Biochemist: The target is a glutathione S-transferase domain protein from Actinomycetes, possibly just one domain of it, and the binder is a nanobody.

Target sequence: MAAHHCELLAHICGEAEWLAAQASSAHTPPSLEEVGFIHLSAPRQVHVPANLLYAGRDDLVLLLVEPGRIEAPIRWEQGVPPAADGSLFPHLYGPLPCAAVRGARPYRPGPDGAFAPLEL

Starting nanobody: QVQLVETGGGLVQPGGSLKLSCAASGSLSDFAALGWYRQAPGKQRELVATMASNDRTNSEDSVKGRFTISRDNAKNTVYLQMNSLKPEDTAVYYCNAIDRERPYIGYWGQGTQVTVSS

Co-folded model of the target and the binder:
Amino acid sequence: MAAHHCELLAHICGEAEWLAAQASSAHTPPSLEEVGFIHLSAPRQVHVPANLLYAGRDDLVLLLVEPGRIEAPIRWEQGVPPAADGSLFPHLYGPLPCAAVRGARPYRPGPDGAFAPLEL
Amino acid sequence: QVQLVETGGGLVQPGGSLKLSCAASGSLSDFAALGWYRQAPGKQRELVATMASNDRTNSEDSVKGRFTISRDNAKNTVYLQMNSLKPEDTAVYYCNAIDRERPYIGYWGQGTQVTVSS
């Protein structure tokens, strides 16, 4: 467990959700109340839930999240639904403070209707 | 309460075919995604095939060309057509659906057994 870099994480939400979060200084999507955590992804994972769960949406924002600015625990656990390759996804067990968001950009499907992997 | 019920499993010889059905208690338009997963004894549950709300499908490499996910919205039913079955396809097959309005909130059926053996 030598030194490793804490890479940015990714979160998908609607444009309206992001506007509301900025007004209240924290993002609290429904999953936080319903299952106790916020769904995050590594950048190379984010297209997987996008293509499965957000197909046809053109109102999405991709939030780039700095985990070092978050006090609540982030646990790497089985995704919902489980990933085909067994990969784990980061789950944030608390609100996402806006101060932890390093960037917000539109996240739209390409010409073939598919969301591309995020490359940083 | 969303309920998913799988049927169509059974014993089949190698090279044979089966069609699994998953009846939903509500409209399929209430889901963002539909899928089939399988679990062999002693193994983790693995993805077989998925269908997004825009009908885009994906399937695991070992079943591509052999298994096809489809749906009938009038019957609120999701299907898995399984062709050219092999012994390694032996597993319990589970239907899965993800809530449209609450992404990541998923529902599972109880599963149906598929056994490929002579």
């Amino acid at each position: 467990m030598a030194a490793h870099h804490c890479e940015l994480l990714a979160h998908i939400c609607g444009e309206a959700e992001w506007l509301a979060a900025q007004a209240s200084s924290a993002h609290t999507p429904p999953s936080l109340e319903e299952v106790g955590f916020i769904h995050l992804s590594a950048p190379r994972q984010v297209h997987v839930p996008a293509n499965l769960l957000y197909a046809g949406r053109d109102d999405l924002v991709l939030l780039l999240v700095e985990p070092g600015r978050i006090e609540a625990p982030i646990r790497w656990e089985q995704g919902v639904p489980p990933a085909a390759d067994g990969s784990l996804f980061p789950h944030l067990y608390g609100p996402l403070p806006c101060a932890a968001v390093r960037g917000a950009r539109p996240y739209r499907p390409g010409p073939d209707g598919a969301f591309a992997p995020l490359e940083l | 309460q969303v309920q998913l019920v799988e049927t169509g499993g059974g014993l089949v010889q190698p090279g044979g075919s089966l069609k699994l059905s998953c009846a939903a208690s509500g409209s399929l338009s209430d889901f963002a995604a539909l899928g089939w997963y399988r679990q062999a004894p002693g193994k983790q549950r693995e993805l077989v095939a998925t269908m997004a709300s825009n009908d885009r499908t994906n399937s695991e490499d070992s079943v591509k060309g052999r298994f096809t996910i489809s749906r009938d919205n009038a019957k609120n039913t999701v299907y898995l057509q399984m062709n050219s079955l092999k012994p390694e396809d032996t597993a319990v097959y589970y239907c899965n659906a993800i809530d449209r309005e609450r992404p990541y909130i998923g529902y599972w059926g109880q599963g149906t057994q598929v056994t490929v053996s002579s």

Where is the site?

Structural biologist: It spans helical target residues such as E34, L52 and L53, and loop residues including A55, V80 to P82 and D112 to A114. Numbering is sequential along each chain, not an antibody scheme. All structures here are models, and computation alone decides whether a mutation strengthens, weakens or maintains binding.

Biochemist: The first candidate is A52T in CDR2, where the alanine grazes target N51, L52 and A55. What happens?

Structural biologist: It is predicted to be harmless. The threonine rests against target A55, so there seems to be room for a slightly larger side chain, but no reward. The starting design remains the running best.

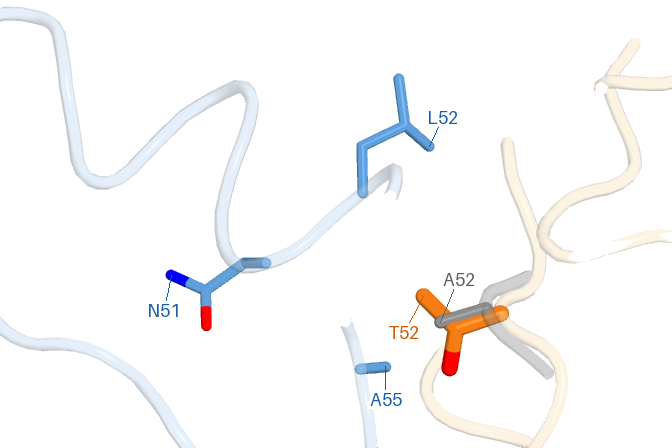
A52T beside target N51, L52 and A55, with the old side chain gray, the new one orange and target residues blue. Each close-up shows one of several predicted models, with close polar atoms joined by dashes; some don't hold up in repeat predictions, and the text doesn't count them.

Biochemist: What about R56F+Y104R? R56 in CDR2 hydrogen-bonds to the target's D112 backbone and touches A114, while Y104 in CDR3 lies against target H39, P49, L53 and V80.

Structural biologist: Computed binding goes down, and the complex cannot be modelled with confidence. Phenylalanine cannot donate that hydrogen bond, and arginine puts a charge among largely nonpolar neighbors. Either could be responsible.

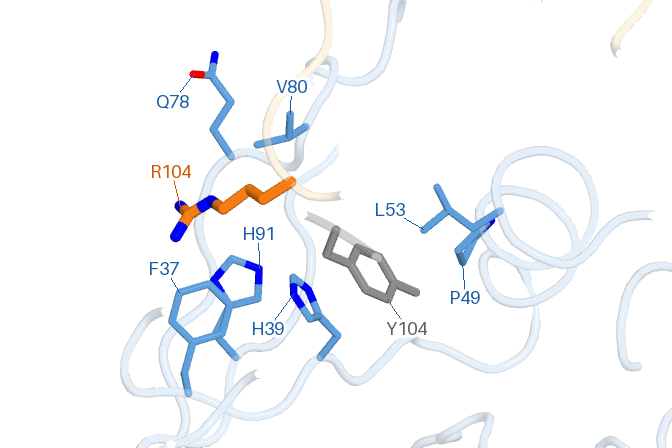
Y104R with target residues including H39, P49, L53 and V80.

Biochemist: Next is A33I+I105M. A33 in CDR1 sits against target L52, and I105 in CDR3 brushes target E34 and V35.

Structural biologist: The pair is predicted to be harmful, leaving no reliable binding geometry. Isoleucine may crowd target L52, though the methionine could matter just as much.

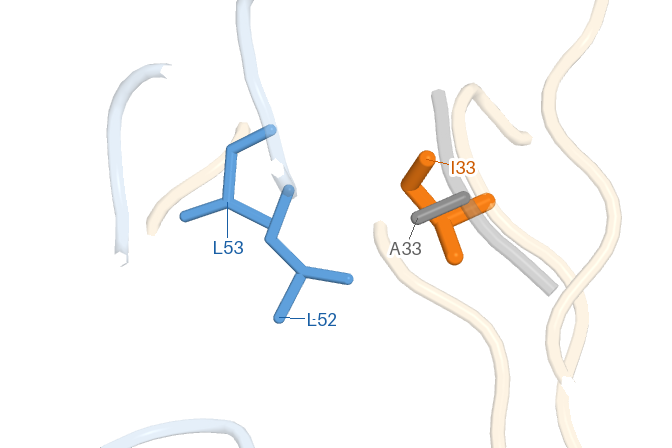
A33I with target L52 and L53.

Biochemist: A32 in CDR1 contacts target L53. How does A32W fare?

Structural biologist: It underperforms in silico, and its placement on the target is uncertain. An indole ring is probably too bulky where a methyl group already reaches the target.

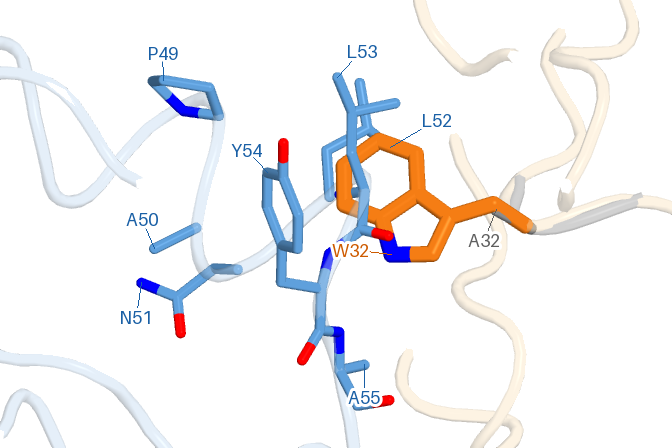
A32W laid onto the running best's pose, with target residues P49 through A55.

Biochemist: And I105V alone, at that light contact with target E34 and V35?

Structural biologist: It is predicted to be damaging, with no trustworthy pose. The contacts do not explain why losing one carbon should matter so much. Perhaps isoleucine helps support the shape of CDR3.

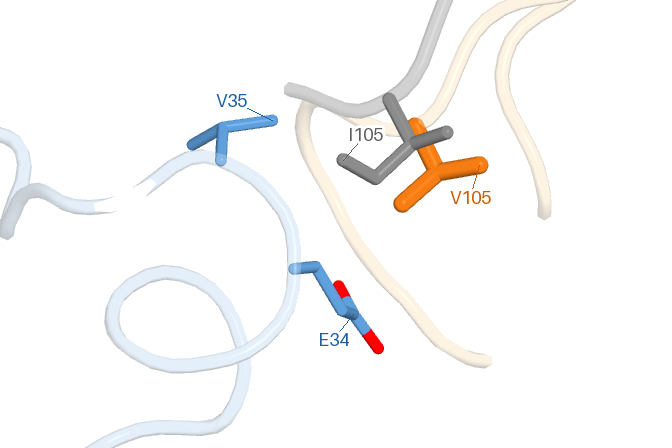
I105V with target E34 and V35.

Biochemist: A52M+S53I changes CDR2 neighbors. The alanine skims target N51, L52 and A55, and the serine just reaches A55.

Structural biologist: Computed binding drops, and no convincing complex emerges. Both mutations add hydrophobic bulk close to the target, so crowding is plausible, but I cannot assign it to either one.

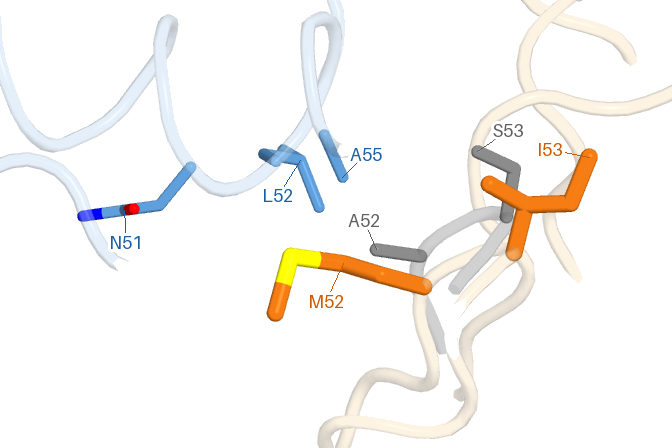
A52M+S53I with target N51, L52 and A55.

Biochemist: What does A52L do by itself, facing those same target residues?

Structural biologist: Leucine is predicted to be harmful, again without a dependable pose. This time position 52 of the binder is isolated, suggesting that the alanine's light contact does not mean there is much space to fill.

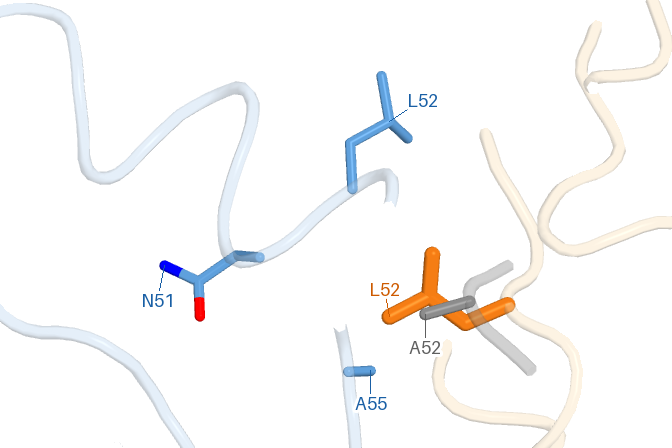
A52L with target N51, L52 and A55.

Biochemist: Back in CDR1, A33Q replaces the methyl group against target L52. What is the result?

Structural biologist: It underperforms in silico, and the model cannot place it confidently. Polar glutamine and nonpolar isoleucine both appear in losing candidates, so size is the simplest shared explanation, although the isoleucine came with another mutation.

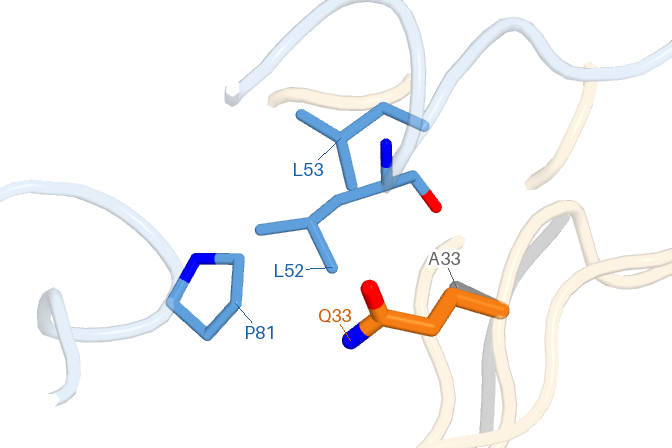
A33Q with target L52, L53 and P81.

Biochemist: How about A52I, again at the alanine near target N51, L52 and A55?

Structural biologist: It is predicted to be damaging, and the pose is unreliable. Threonine also branches at the beta carbon and is tolerated, so branching alone is an unlikely cause. A size limit fits all the replacements here.

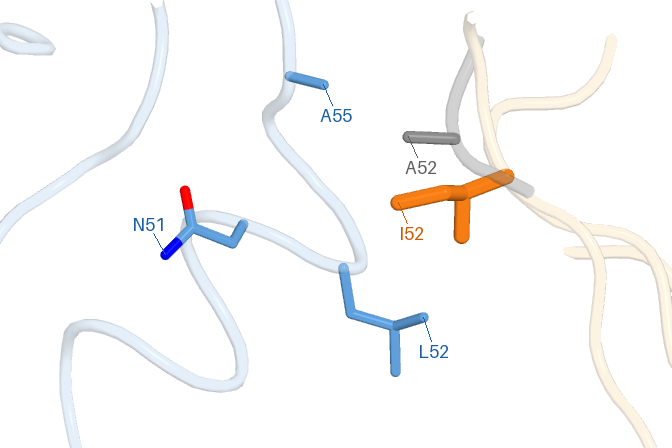
A52I with target N51, L52 and A55.

Biochemist: E101R reverses a charge in CDR3, at a residue with no persistent target contact. What follows?

Structural biologist: Computed binding goes up, and this becomes the running best. The arginine makes no lasting contact either, so direct interactions do not explain the gain. A more positive loop might suit the region around target E34, or the loop's preferred shape might change.

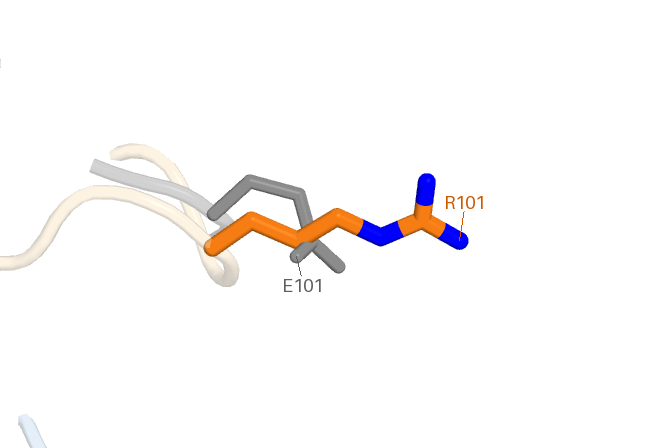
E101R, with no target residue close enough to be drawn.

Biochemist: On that background comes G106A, also in CDR3 and also without a stable target contact beforehand.

Structural biologist: It outperforms the running best in silico by a wide margin and is carried forward. The alanine only grazes target V80, but the surrounding contacts shift. Framework Y37 gains a hydrogen bond to the target's P82 backbone, and binder P103 now meets target L53. Binder Y104 leaves target P49, L53 and V80 and reaches P30. Alanine restricts the backbone more than glycine, so I suspect it steadies CDR3 in a better-fitting arrangement.

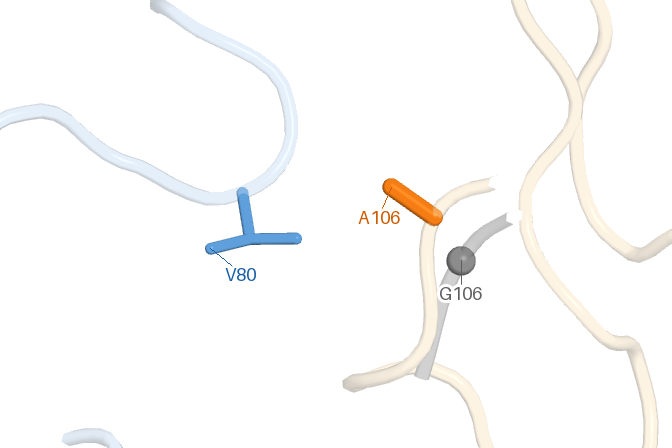
G106A with target V80.

Biochemist: Now R56T+I105E. R56 hydrogen-bonds to the backbone of target D112 and G113 and touches A114, while I105 still brushes target E34 and V35.

Structural biologist: Computed binding falls sharply, with no credible pose. Threonine is probably too short to reach that backbone, and glutamate brings a negative charge near target E34. Their shares cannot be separated.

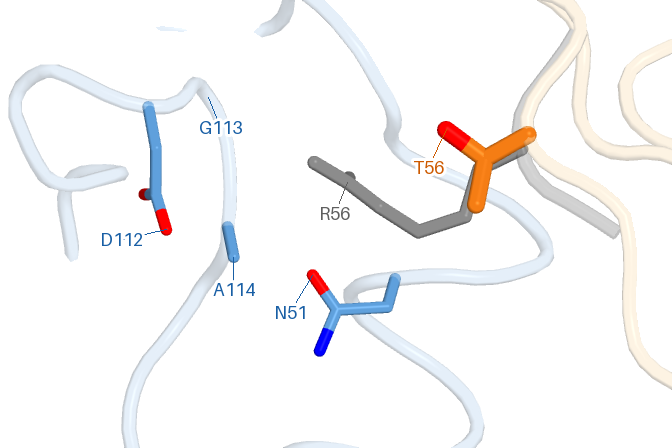
R56T laid onto the running best's pose, with target N51, D112, G113 and A114.

Biochemist: What of S53D, where the serine makes only a glancing contact with target A55?

Structural biologist: It is predicted to be very harmful. The aspartate has no consistent target contact, and losing so faint a touch hardly accounts for the size of the effect. The charge may be poorly accommodated, or it may disturb CDR2.

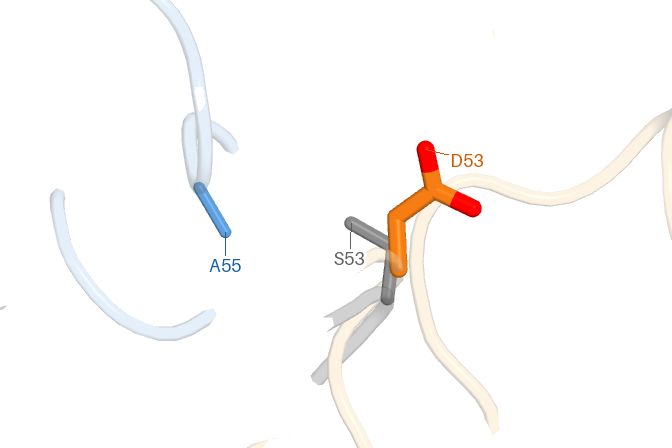
S53D with target A55.

Biochemist: Its neighbor N54 rests on target A55. How does N54L compare?

Structural biologist: It underperforms in silico. Leucine gives up that packing and only brushes target G56. Binder Y37 also loses its hydrogen bond to target P82, and binder R56 its packing on target A114. Although similar to asparagine in size, leucine lacks the polar amide and may seat the nanobody differently.

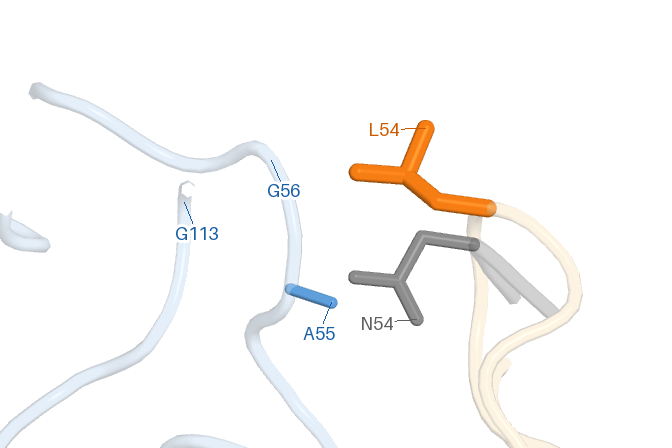
N54L with target A55, G56 and G113.

Biochemist: R56I+A106S alters the arginine at target D112, G113 and A114, along with the alanine grazing target V80.

Structural biologist: Computed binding goes down. The isoleucine keeps no regular target contact, the serine still grazes V80, and binder Y37 loses its hydrogen bond to target P82. Every candidate lacking R56 has done worse, which suggests that its reach and hydrogen bonding matter, but each carries a second mutation.

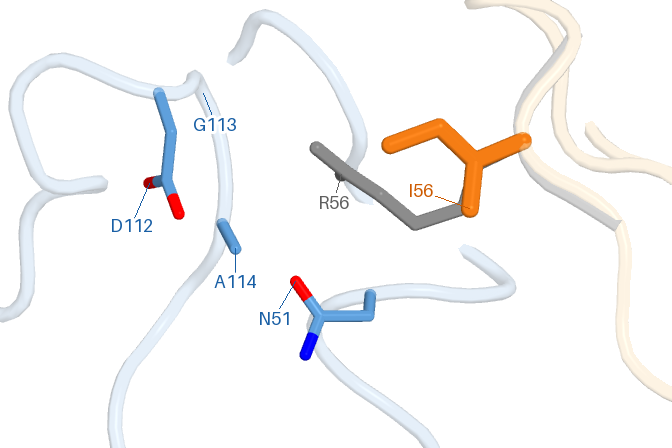
R56I with target N51, D112, G113 and A114.

Biochemist: Then there is T50N+N96I. T50 in CDR2 contacts target L52, and N96 at the base of CDR3 just touches target P81.

Structural biologist: The pair is predicted to be advantageous and joins the running best. The asparagine maintains the contact with L52, while the isoleucine packs against P81. A nonpolar side chain suits a proline ring, which makes an appealing explanation, but neither mutation is tested alone.

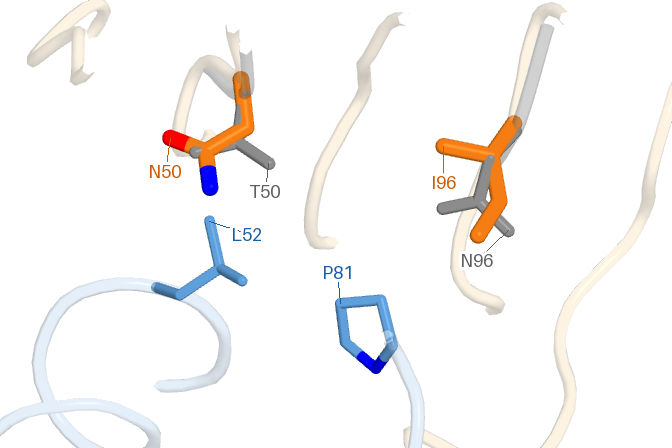
T50N+N96I with target L52 and P81.

Biochemist: What about R102N+Y104R? R102 forms a salt bridge with target E34. Y104 now hydrogen-bonds to E34 and lies against it and target S31, V35 and H39.

Structural biologist: This is predicted to be severely damaging, and no pose is well supported. It removes both the salt-bridging arginine and the aromatic ring. A new arginine two positions along apparently cannot make up for them, though I cannot say which loss costs more.

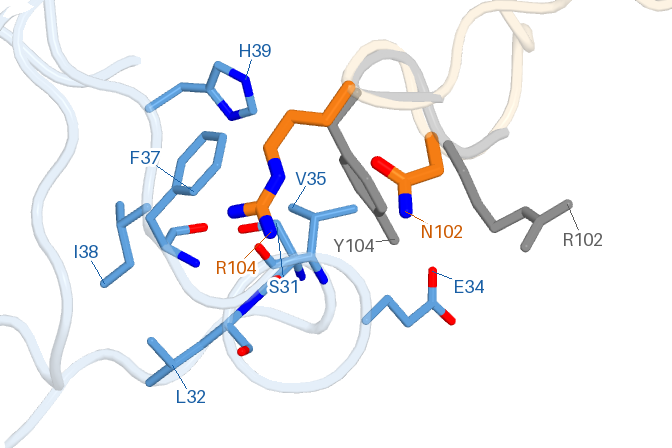
R102N+Y104R laid onto the running best's pose, with target residues including S31, E34, V35 and H39.

Biochemist: And A32T+S53T, with the alanine against target L53 and the serine skimming target A55?

Structural biologist: It is predicted to be tolerated, about level with the running best, and is not carried forward. Binder T32 keeps the packing on target L53 and adds a hydrogen bond to its backbone, while binder T53 still skims target A55. Modest enlargements seem to fit, but the extra bond brings no evident net gain, perhaps because it replaces one to water.

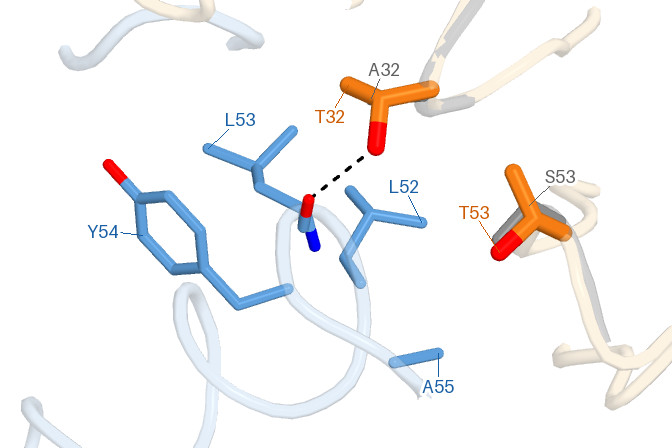
A32T+S53T with target L52, L53, Y54 and A55.

Biochemist: Which design is best overall?

Structural biologist: The one carrying T50N+N96I+E101R+G106A. Its predicted binding is far better than the starting design's, and its interface is modelled with confidence.

Final sequence: QVQLVETGGGLVQPGGSLKLSCAASGSLSDFAALGWYRQAPGKQRELVANMASNDRTNSEDSVKGRFTISRDNAKNTVYLQMNSLKPEDTAVYYCIAIDRRRPYIAYWGQGTQVTVSS

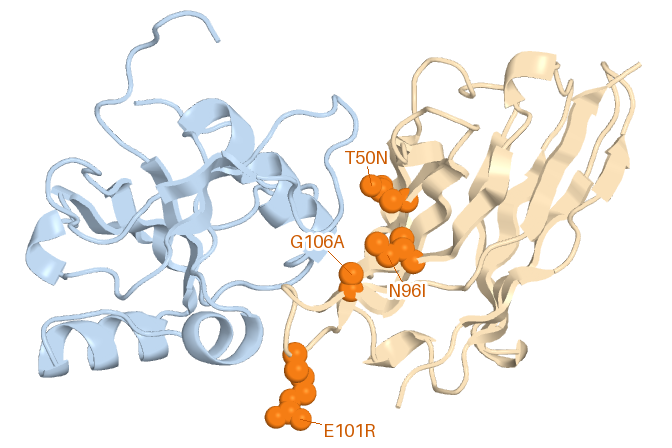
The whole final complex, with the target pale blue, the binder pale orange and side chains that differ from the start as orange spheres.

Biochemist: So what does this target want from a binder?

Structural biologist: The predictions favor small side chains around target L52, L53 and A55: alanine at binder positions 32, 33 and 52, and serine at 53. Threonine is tolerated at 52, and at 32 and 53 together. Asparagine suits 54, and also 50 when paired with I96.

Around target P81 and P82, they favor nonpolar and aromatic packing from binder I96, I98, Y37 and W108, with L47 on target A84 and Y37 also bonding to the backbone. Of these, only position 96 is varied, so the rest is read from the model.

The polar anchors appear to be binder R56, reaching the target's D112 backbone, and binder R102 and Y104, both engaging target E34. Within CDR3, P103 covers target L53 and Y54, and the predictions prefer arginine at 101, isoleucine at 105 and alanine at 106, despite little or no direct contact.

They argue against bulk at binder positions 32, 33 and 52, aspartate at 53, leucine at 54, and replacing I105 or the polar anchors, though the evidence on those anchors comes entirely from paired mutations.